Mutating a nanobody against a bacterial GFA family protein

The target was a bacterial protein of the GFA family, or possibly one domain of it, and the binder was a nanobody of 113 residues. All structures and binding outcomes described here were computed, and none came from an experiment.

Target sequence: MSSKGITGQCLCGDIKLVVATPPDHFEACHCDMCRRWGGGAFLAFDGGCDVVVTGTPSVYDSSEWAERGFCGSCGSHLFYRIKQNQQYMLPMGLFPELKQTPFTQEIFIDEKPSYYGFANETKKMTGEEAFAAFAAQGRENEE

Starting nanobody sequence: QVQLQESGGGLVQAGGSLRLSCAASGNTDNLIIMGWYRQAPGKEREFVAAIGTKGSTFYADSVKGRFTISRDNAKNTVYLQMNSLKPEDTAVYYCASVFTGYWGQGTQVTVSS

Co-folded model of the target and the binder:
């Protein structure tokens, strides 16, 4: 594998994404907005803030917190991006190299409908537990 | 560089109200998501409420209907109006800029029975 990270692309190839630090796990989000956007749980990994996007995605301002990118030509969903720090949550399916990455977390489990579930053993969090975990990821230094 | 300073904590009887304030200073241009968290002695820090720049809010279930988060973008200040306070609300309350690692020093809220 190249030391330059991993690459994904939309179905038509017009838009490419390069992630500098490959993930060591991924999660599912069950929130109402993710399910409405993609038709099911959003299976994504944290791509960090150093994602390079080639091409021009269409961007929808989906909430005060975040925006959602997609390919205007083929409709592929490309990212959920947190406005505050430009952190990318990226669909697992865009990155063919990630076939072995473990599925470890489910967030917004309190918004998951009853008609599906994953057999995987995961850490499950409600929306408020996810917000608490975001705080637990805070820096210990004040820089 | 962002500094967050809470104020408005204190001692209040059960059923009472308090209003917390969080003043932000420094490079405040990117404070999109602000929140309140709390930590009681011997417990993990827990989420209380969050607010976006246009007023969208999200609340922990334990405080819905009793607490109201608000903000004044011109003053770079976030507020937490706490009504119908219970002894279980006793904690140090922290203001934070979510996803950035900026935290205030905390303000003590003590609710007596």

The site on the target combined loop residues E64, W65, K83, Q84 and N85, neighbouring strand residues such as D61 and I82, and a helical face running from E128 to A136, followed by another loop. At the start, the nanobody's CDR1 lay against target W65, K83 and Q84, CDR2 against E64 and F131, and CDR3 against I82, Q84, N85 and F134, while its framework covered the helix. Numbering is sequential along each chain and follows no antibody scheme.

Each variant carried a pair of nanobody mutations and was compared with the template, the best design up to that point.

1. For the variant with G to Y at position 52 and F to L at position 58, both in CDR2, predicted binding was far worse. The model could not place it reliably. Binder G52 had only grazed target E64 and W65, while F58 had rested against target G127 and F131. A tyrosine may have lacked room, or leucine may have replaced the ring poorly.

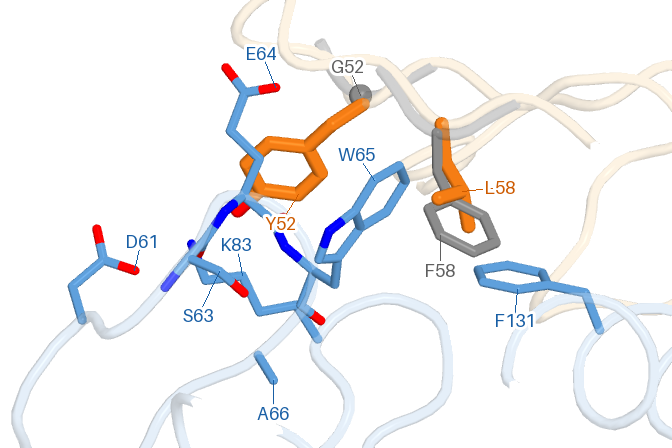
G to Y at position 52 and F to L at position 58, laid onto the template's pose near target E64, W65 and F131, with old side chains gray, new ones orange and target residues blue. Throughout, dashed lines are the polar contacts of just the one model drawn; only those that persist from model to model count as bonds in the text.

2. Per the model, S to F at position 56 (CDR2) with F to Y at position 99 (CDR3) probably left recognition of the target intact. Binder F56 lost the serine's side-chain hydrogen bond to target E64 but reached W65 and F131. Binder Y99 kept target I82, N85 and F134, and exchanged Q84 for W65. New aromatic contacts may have offset the lost bond. The template was unchanged.

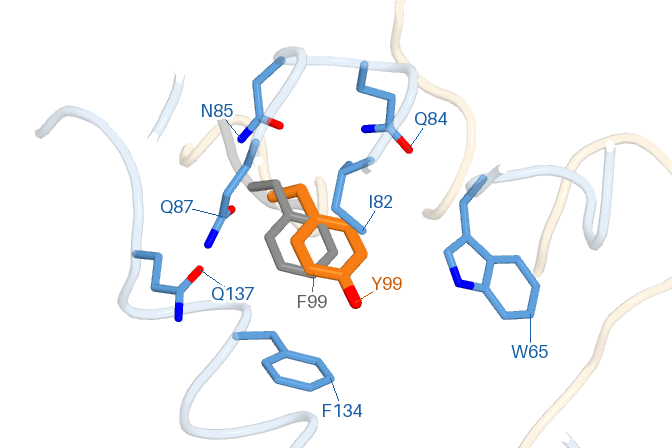
F to Y at position 99, with target W65, I82, Q84, N85 and F134.

3. In silico, affinity improved over the template with I to L at position 33 (CDR1) and K to R at position 54 (CDR2). Binder L33 still lay against target W65, though its backbone bond to Q84 was lost. Binder R54 held on to target E64 and added a salt bridge to target D61, despite sitting near the positive K83. Binder I32 also gained contact with target E64 and W65. Arginine's reach plausibly suited this acidic patch, but neither mutation was tested alone. This variant became the template.

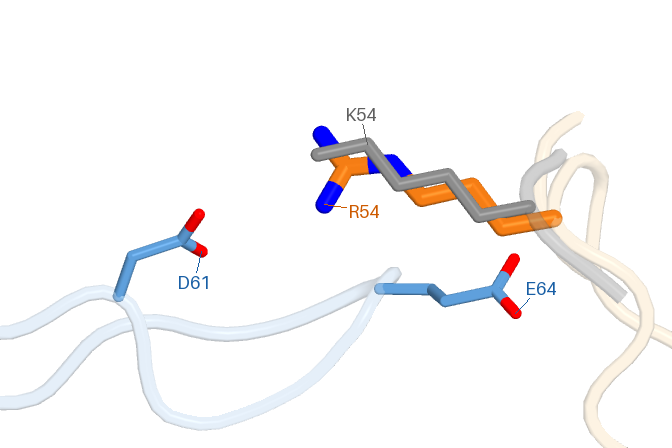
K to R at position 54, with target D61 and E64.

4. With L to T at position 33 and G to K at position 55 (CDR2), the interface was predicted to bind far worse. No dependable complex emerged. Threonine offers less nonpolar surface for target W65 than leucine did, and lysine put a long, charged chain where the binder's glycine had bonded to target E64 through its backbone. Either could have been responsible.

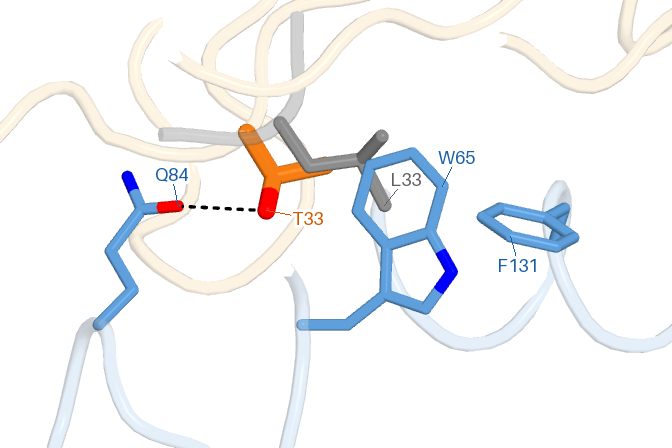
L to T at position 33, with target W65, Q84 and F131.

5. Per the model, S to N at position 56 with G to W at position 101 (CDR3) probably impaired recognition. Binder G101 had hardly reached target R139, whereas W101 spread over F134, A135 and G138. However, binder N56 lacked the serine's backbone bond to target E64, keeping only a side-chain bond, and R54 lost its salt bridge. Added contact in one place evidently did not guarantee a better interface.

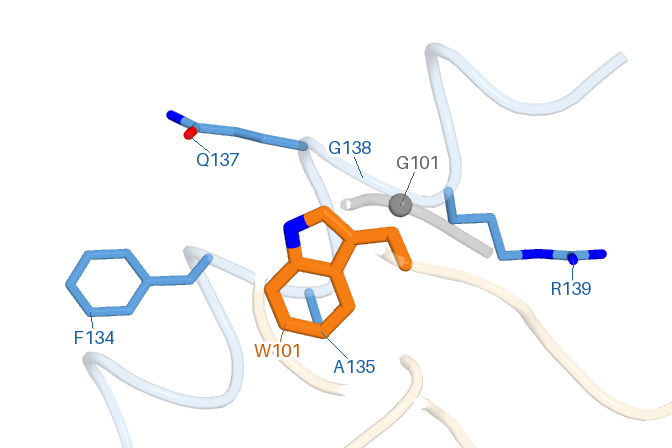
G to W at position 101, with target F134, A135, G138 and R139.

6. The computed affinity fell far below the template's with I to K at position 32 (CDR1) and G to Y at position 55. Binder I32 had touched target E64, W65 and Q84, but K32 retained only W65 and formed no salt bridge with E64. Binder Y55 lost the backbone bond to target E64, and nearby T53 lost its side-chain bond. A loosened hold on that glutamate was a likely cause.

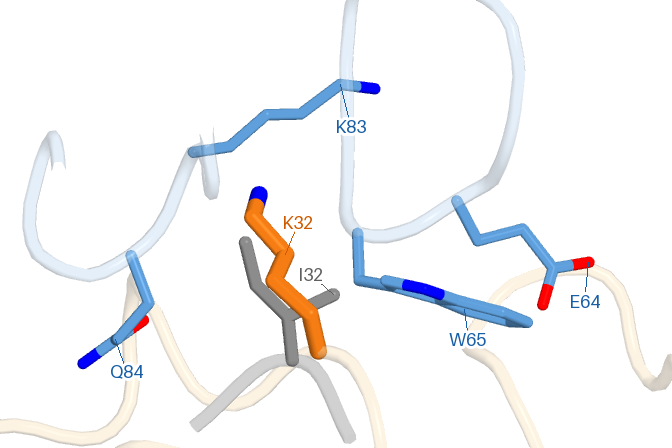
I to K at position 32, with target E64, W65, K83 and Q84.

7. For the variant with G to R at position 55 and V to S at position 98 (CDR3), modelled binding was far worse. Its position on the target was unresolved. Binder V98 had only brushed target F134 and A135, so it had little contact to lose. Suspicion fell more on position 55, where a large side chain had again accompanied a steep decline.

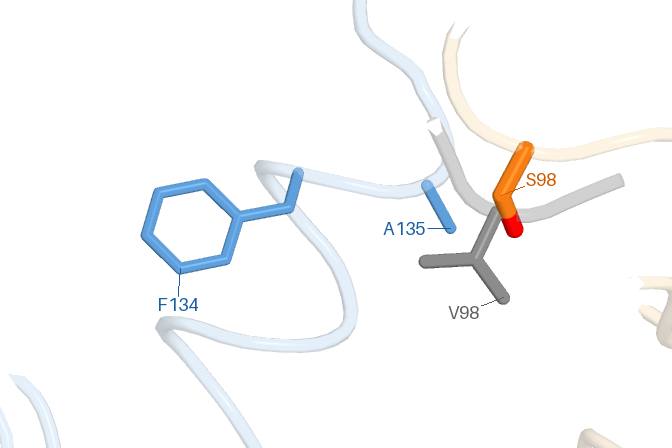
V to S at position 98, with target F134 and A135.

8. Per the model, S to E at position 56 with F to R at position 58 probably left recognition about the same. Binder E56 gave up hydrogen bonding to target E64 and placed a like charge beside it, but lay against both E64 and W65. Binder R58 kept target F131 and lost W65; arginine's flat end can stand in for a ring against an aromatic residue. New bonding from binder N30 and V98 to target Q84 may have compensated. The template was retained.

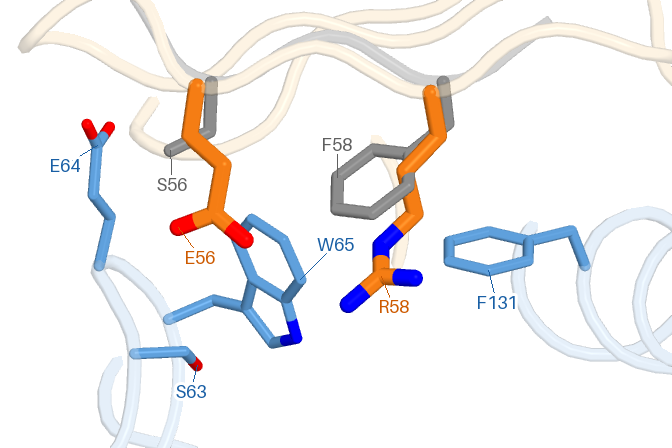
S to E at position 56 and F to R at position 58, with target E64, W65 and F131.

9. In silico, affinity declined sharply with N to Y at position 30 (CDR1) and G to R at position 101. The model found no convincing arrangement for the complex. Binder N30 had bonded to target Q84 through its backbone, and G101 had sat at the edge of target R139. An arginine there might have met charge repulsion, though the tyrosine could equally have disturbed CDR1.

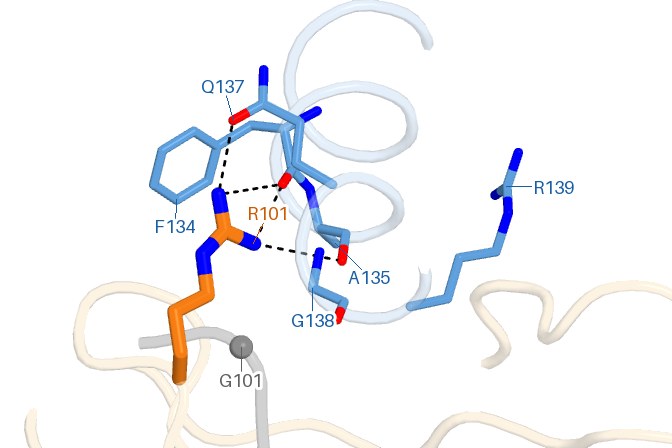
G to R at position 101, with target F134, A135, G138 and R139.

10. With F to L at position 58 and G to Q at position 101, binding was predicted to be far worse. Binder L58 still touched target W65 and F131, Q101 reached G138, and R54 gained a salt bridge to E64. Meanwhile, binder I32 and T53 lost interactions with target E64, and Y37 lost packing against F131. These shifts did not readily explain so large a drop, although both positions had featured in earlier declines.

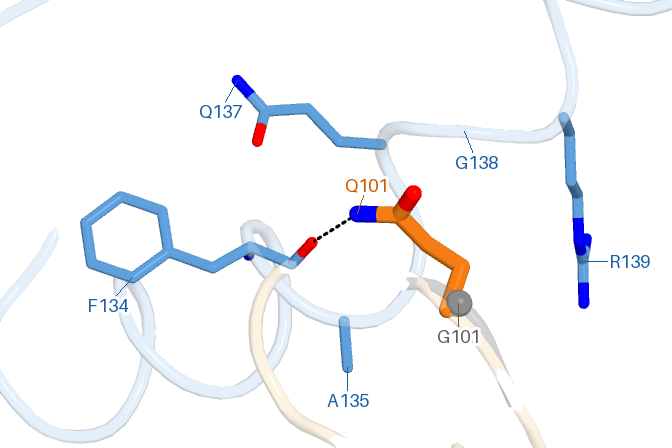
G to Q at position 101, with target F134, A135, G138 and R139.

11. Per the model, S to N at position 97 with V to I at position 98, both in CDR3, probably weakened recognition. Binder N97 hydrogen-bonded to target Q84 as the serine had, and I98 remained only marginally in touch with F134. Binder Y102 picked up target E142, but I32 and T53 again lost interactions with E64, suggesting that the cost arose away from the mutated residues.

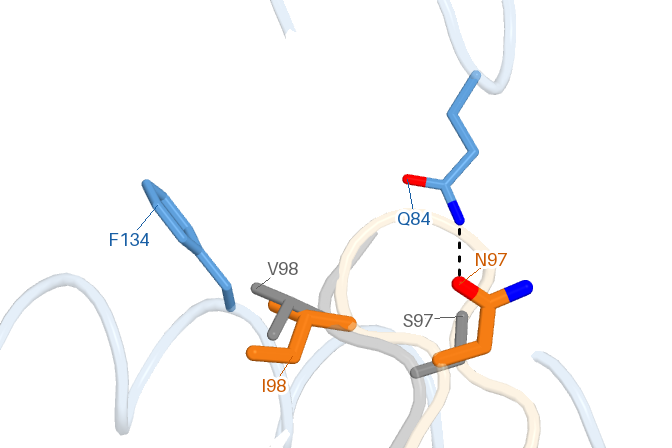
S to N at position 97 and V to I at position 98, with target Q84 and F134.

12. The computed affinity rose far above the template's with G to N at position 55 and T to L at position 100 (CDR3). Binder N55 preserved the backbone bond to target E64. Asparagine readily adopts turn conformations typical of glycine, which may explain its fit. Binder L100 extended the threonine's contact with target Q84 to N85, probably covering more of that loop. Binder R54 lost its salt bridge to target D61, so that pairing appeared dispensable. The gain could not be assigned to either mutation alone, and both were carried into the new template.

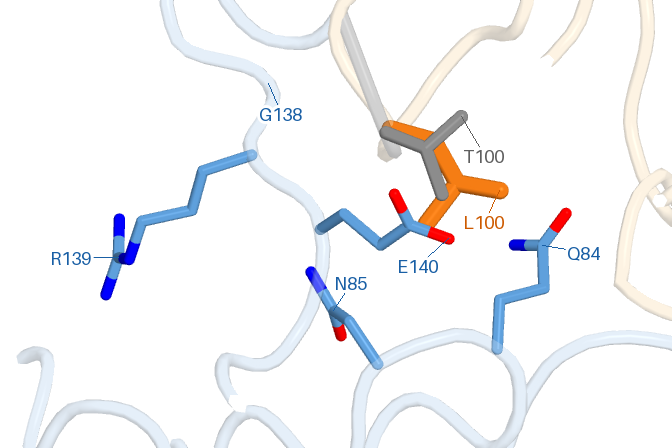
T to L at position 100, with target Q84, N85 and R139.

13. For the variant with L to P at position 33 and L to T at position 100, predicted binding was far worse. It could not be positioned with any certainty. In the template, binder L33 lay against target W65 and had regained the backbone bond to Q84. Proline has no backbone hydrogen to donate and restricts the chain. Since earlier templates had bound in the model with T100, proline was the likelier source of the disruption.

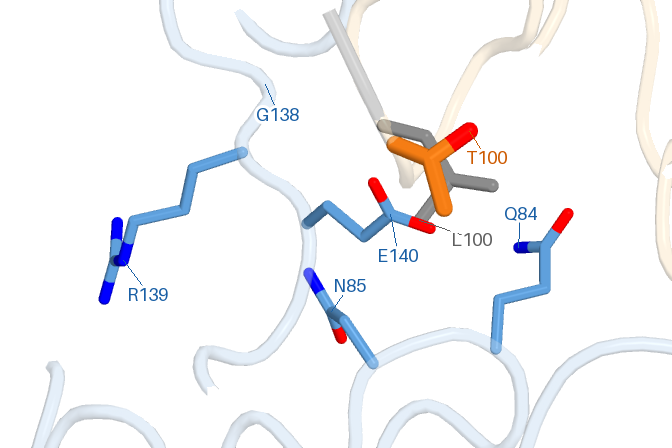
L to T at position 100, laid onto the template's pose near target Q84, N85 and R139.

14. Per the model, F to D at position 99 with G to F at position 101 probably impaired recognition severely. No trustworthy binding mode was found. Binder F99 had nestled among target W65, I82 and F134, with backbone bonds to N85 and R139. Aspartate would put a charge in that nonpolar cluster, while F101 added bulk where glycine had skimmed target A135, G138 and R139.

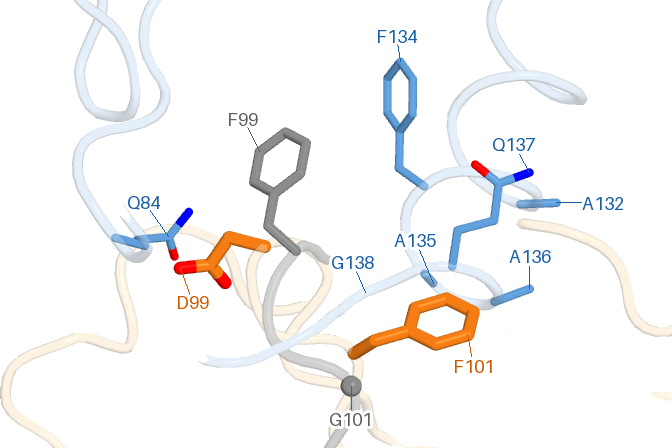
F to D at position 99 and G to F at position 101, laid onto the template's pose near target Q84, F134, A135 and G138.

15. In silico, affinity dropped far below the template's with S to G at position 56 and F to G at position 58. The nanobody settled in a different pose. Binder G56 bonded through its backbone to target E128 instead of E64, and G58 only grazed A132, where phenylalanine had covered W65 and F131. Removing both side chains probably left CDR2 too bare and flexible to hold its place.

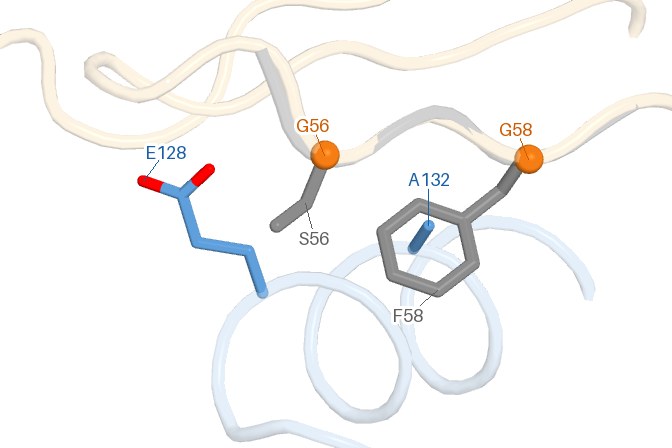
S to G at position 56 and F to G at position 58, with the old binder laid onto the new pose near target E128 and A132.

16. With I to N at position 32 and L to S at position 100, the interface was expected to bind worse. Binder N32 hydrogen-bonded to the backbone of target E64 and kept W65, but lost Q84. Binder S100 bonded to target Q84 but no longer reached N85. Bonds from binder L33 to target Q84, and from T53 and N55 to E64, also disappeared. The new polar contacts apparently did not repay these losses.

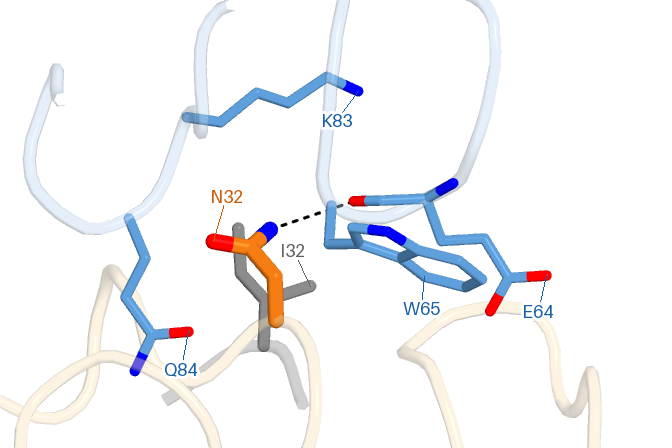
I to N at position 32, with target E64, W65, K83 and Q84.

17. Per the model, L to H at position 33 with V to M at position 98 probably damaged recognition badly. The complex was too uncertain to interpret. Histidine put a polar ring where binder L33 had met target W65. Methionine lengthened a residue that, in this template, fitted against target F134 and shared a backbone bond with A135. Either change may have spoiled a close fit.

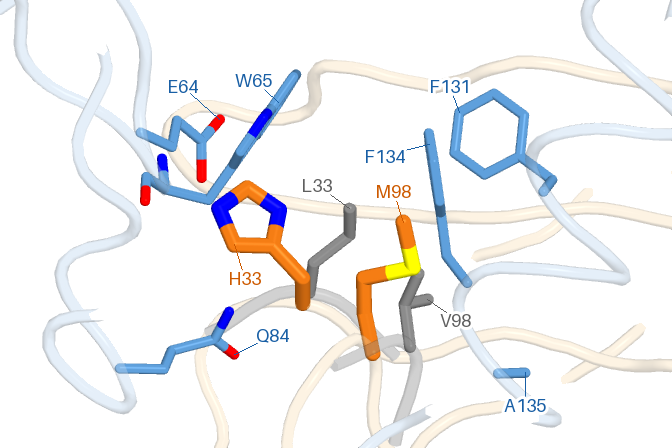
L to H at position 33 and V to M at position 98, laid onto the template's pose near target W65, Q84, F134 and A135.

18. The computed affinity declined steeply with N to D at position 55 and Y to K at position 102 (CDR3). The model gave no reliable placement. Aspartate resembles asparagine in shape, but its negative charge may have been repelled by target E64. Binder Y102 had made no consistent target contact, so the contacts said little about the lysine's role.

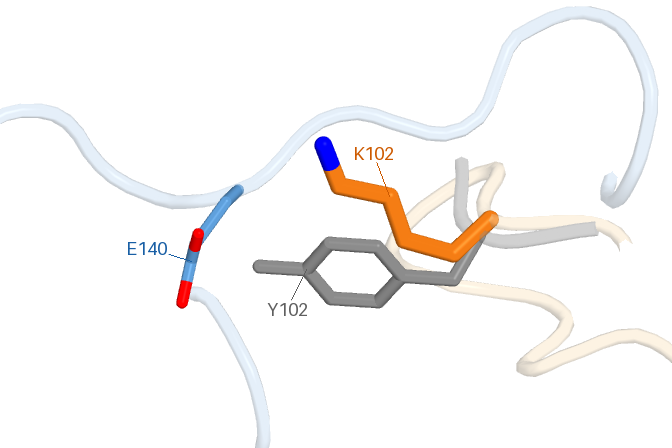
Y to K at position 102, laid onto the template's pose near target E140.

The best design overall was variant 12, which carried I to L at position 33, K to R at position 54, G to N at position 55 and T to L at position 100. It was predicted to bind far better than the starting nanobody, with a confidently modelled interface.

Final nanobody sequence: QVQLQESGGGLVQAGGSLRLSCAASGNTDNLILMGWYRQAPGKEREFVAAIGTRNSTFYADSVKGRFTISRDNAKNTVYLQMNSLKPEDTAVYYCASVFLGYWGQGTQVTVSS

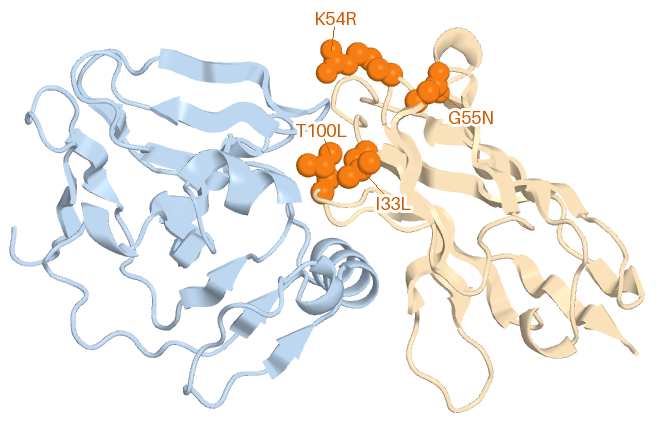
The whole final complex, with the target pale blue, the binder pale orange and the side chains that differ from the start as orange spheres.

Because the mutations came in pairs, the preferences at individual positions remained inferences. Around target E64, the predictions favored an intact CDR2 hydrogen-bond network from binder T53, R54, N55 and S56. Position 55 suited asparagine or glycine, whereas every variant with K, R, Y or D there fared far worse. Position 56 was more forgiving, accepting F or E alongside a second mutation.

Around target W65 and Q84, they favored aliphatic side chains: isoleucine at binder position 32, leucine or isoleucine at 33, and leucine at 100, which also reached target N85. They favored an aromatic ring at position 99, among target W65, I82 and F134, and a large, flat side chain at 58, against target F131. Binder framework residues Y37, F47 and W103 covered the helix throughout the successive templates, but were never mutated.

The predictions favored keeping V98 and G101 beside the end of the helix, since every variant that replaced either one declined. They argued against polar residues at positions 32 and 33, proline at 33, a negative charge at 99, and stripping positions 56 and 58 down to glycine.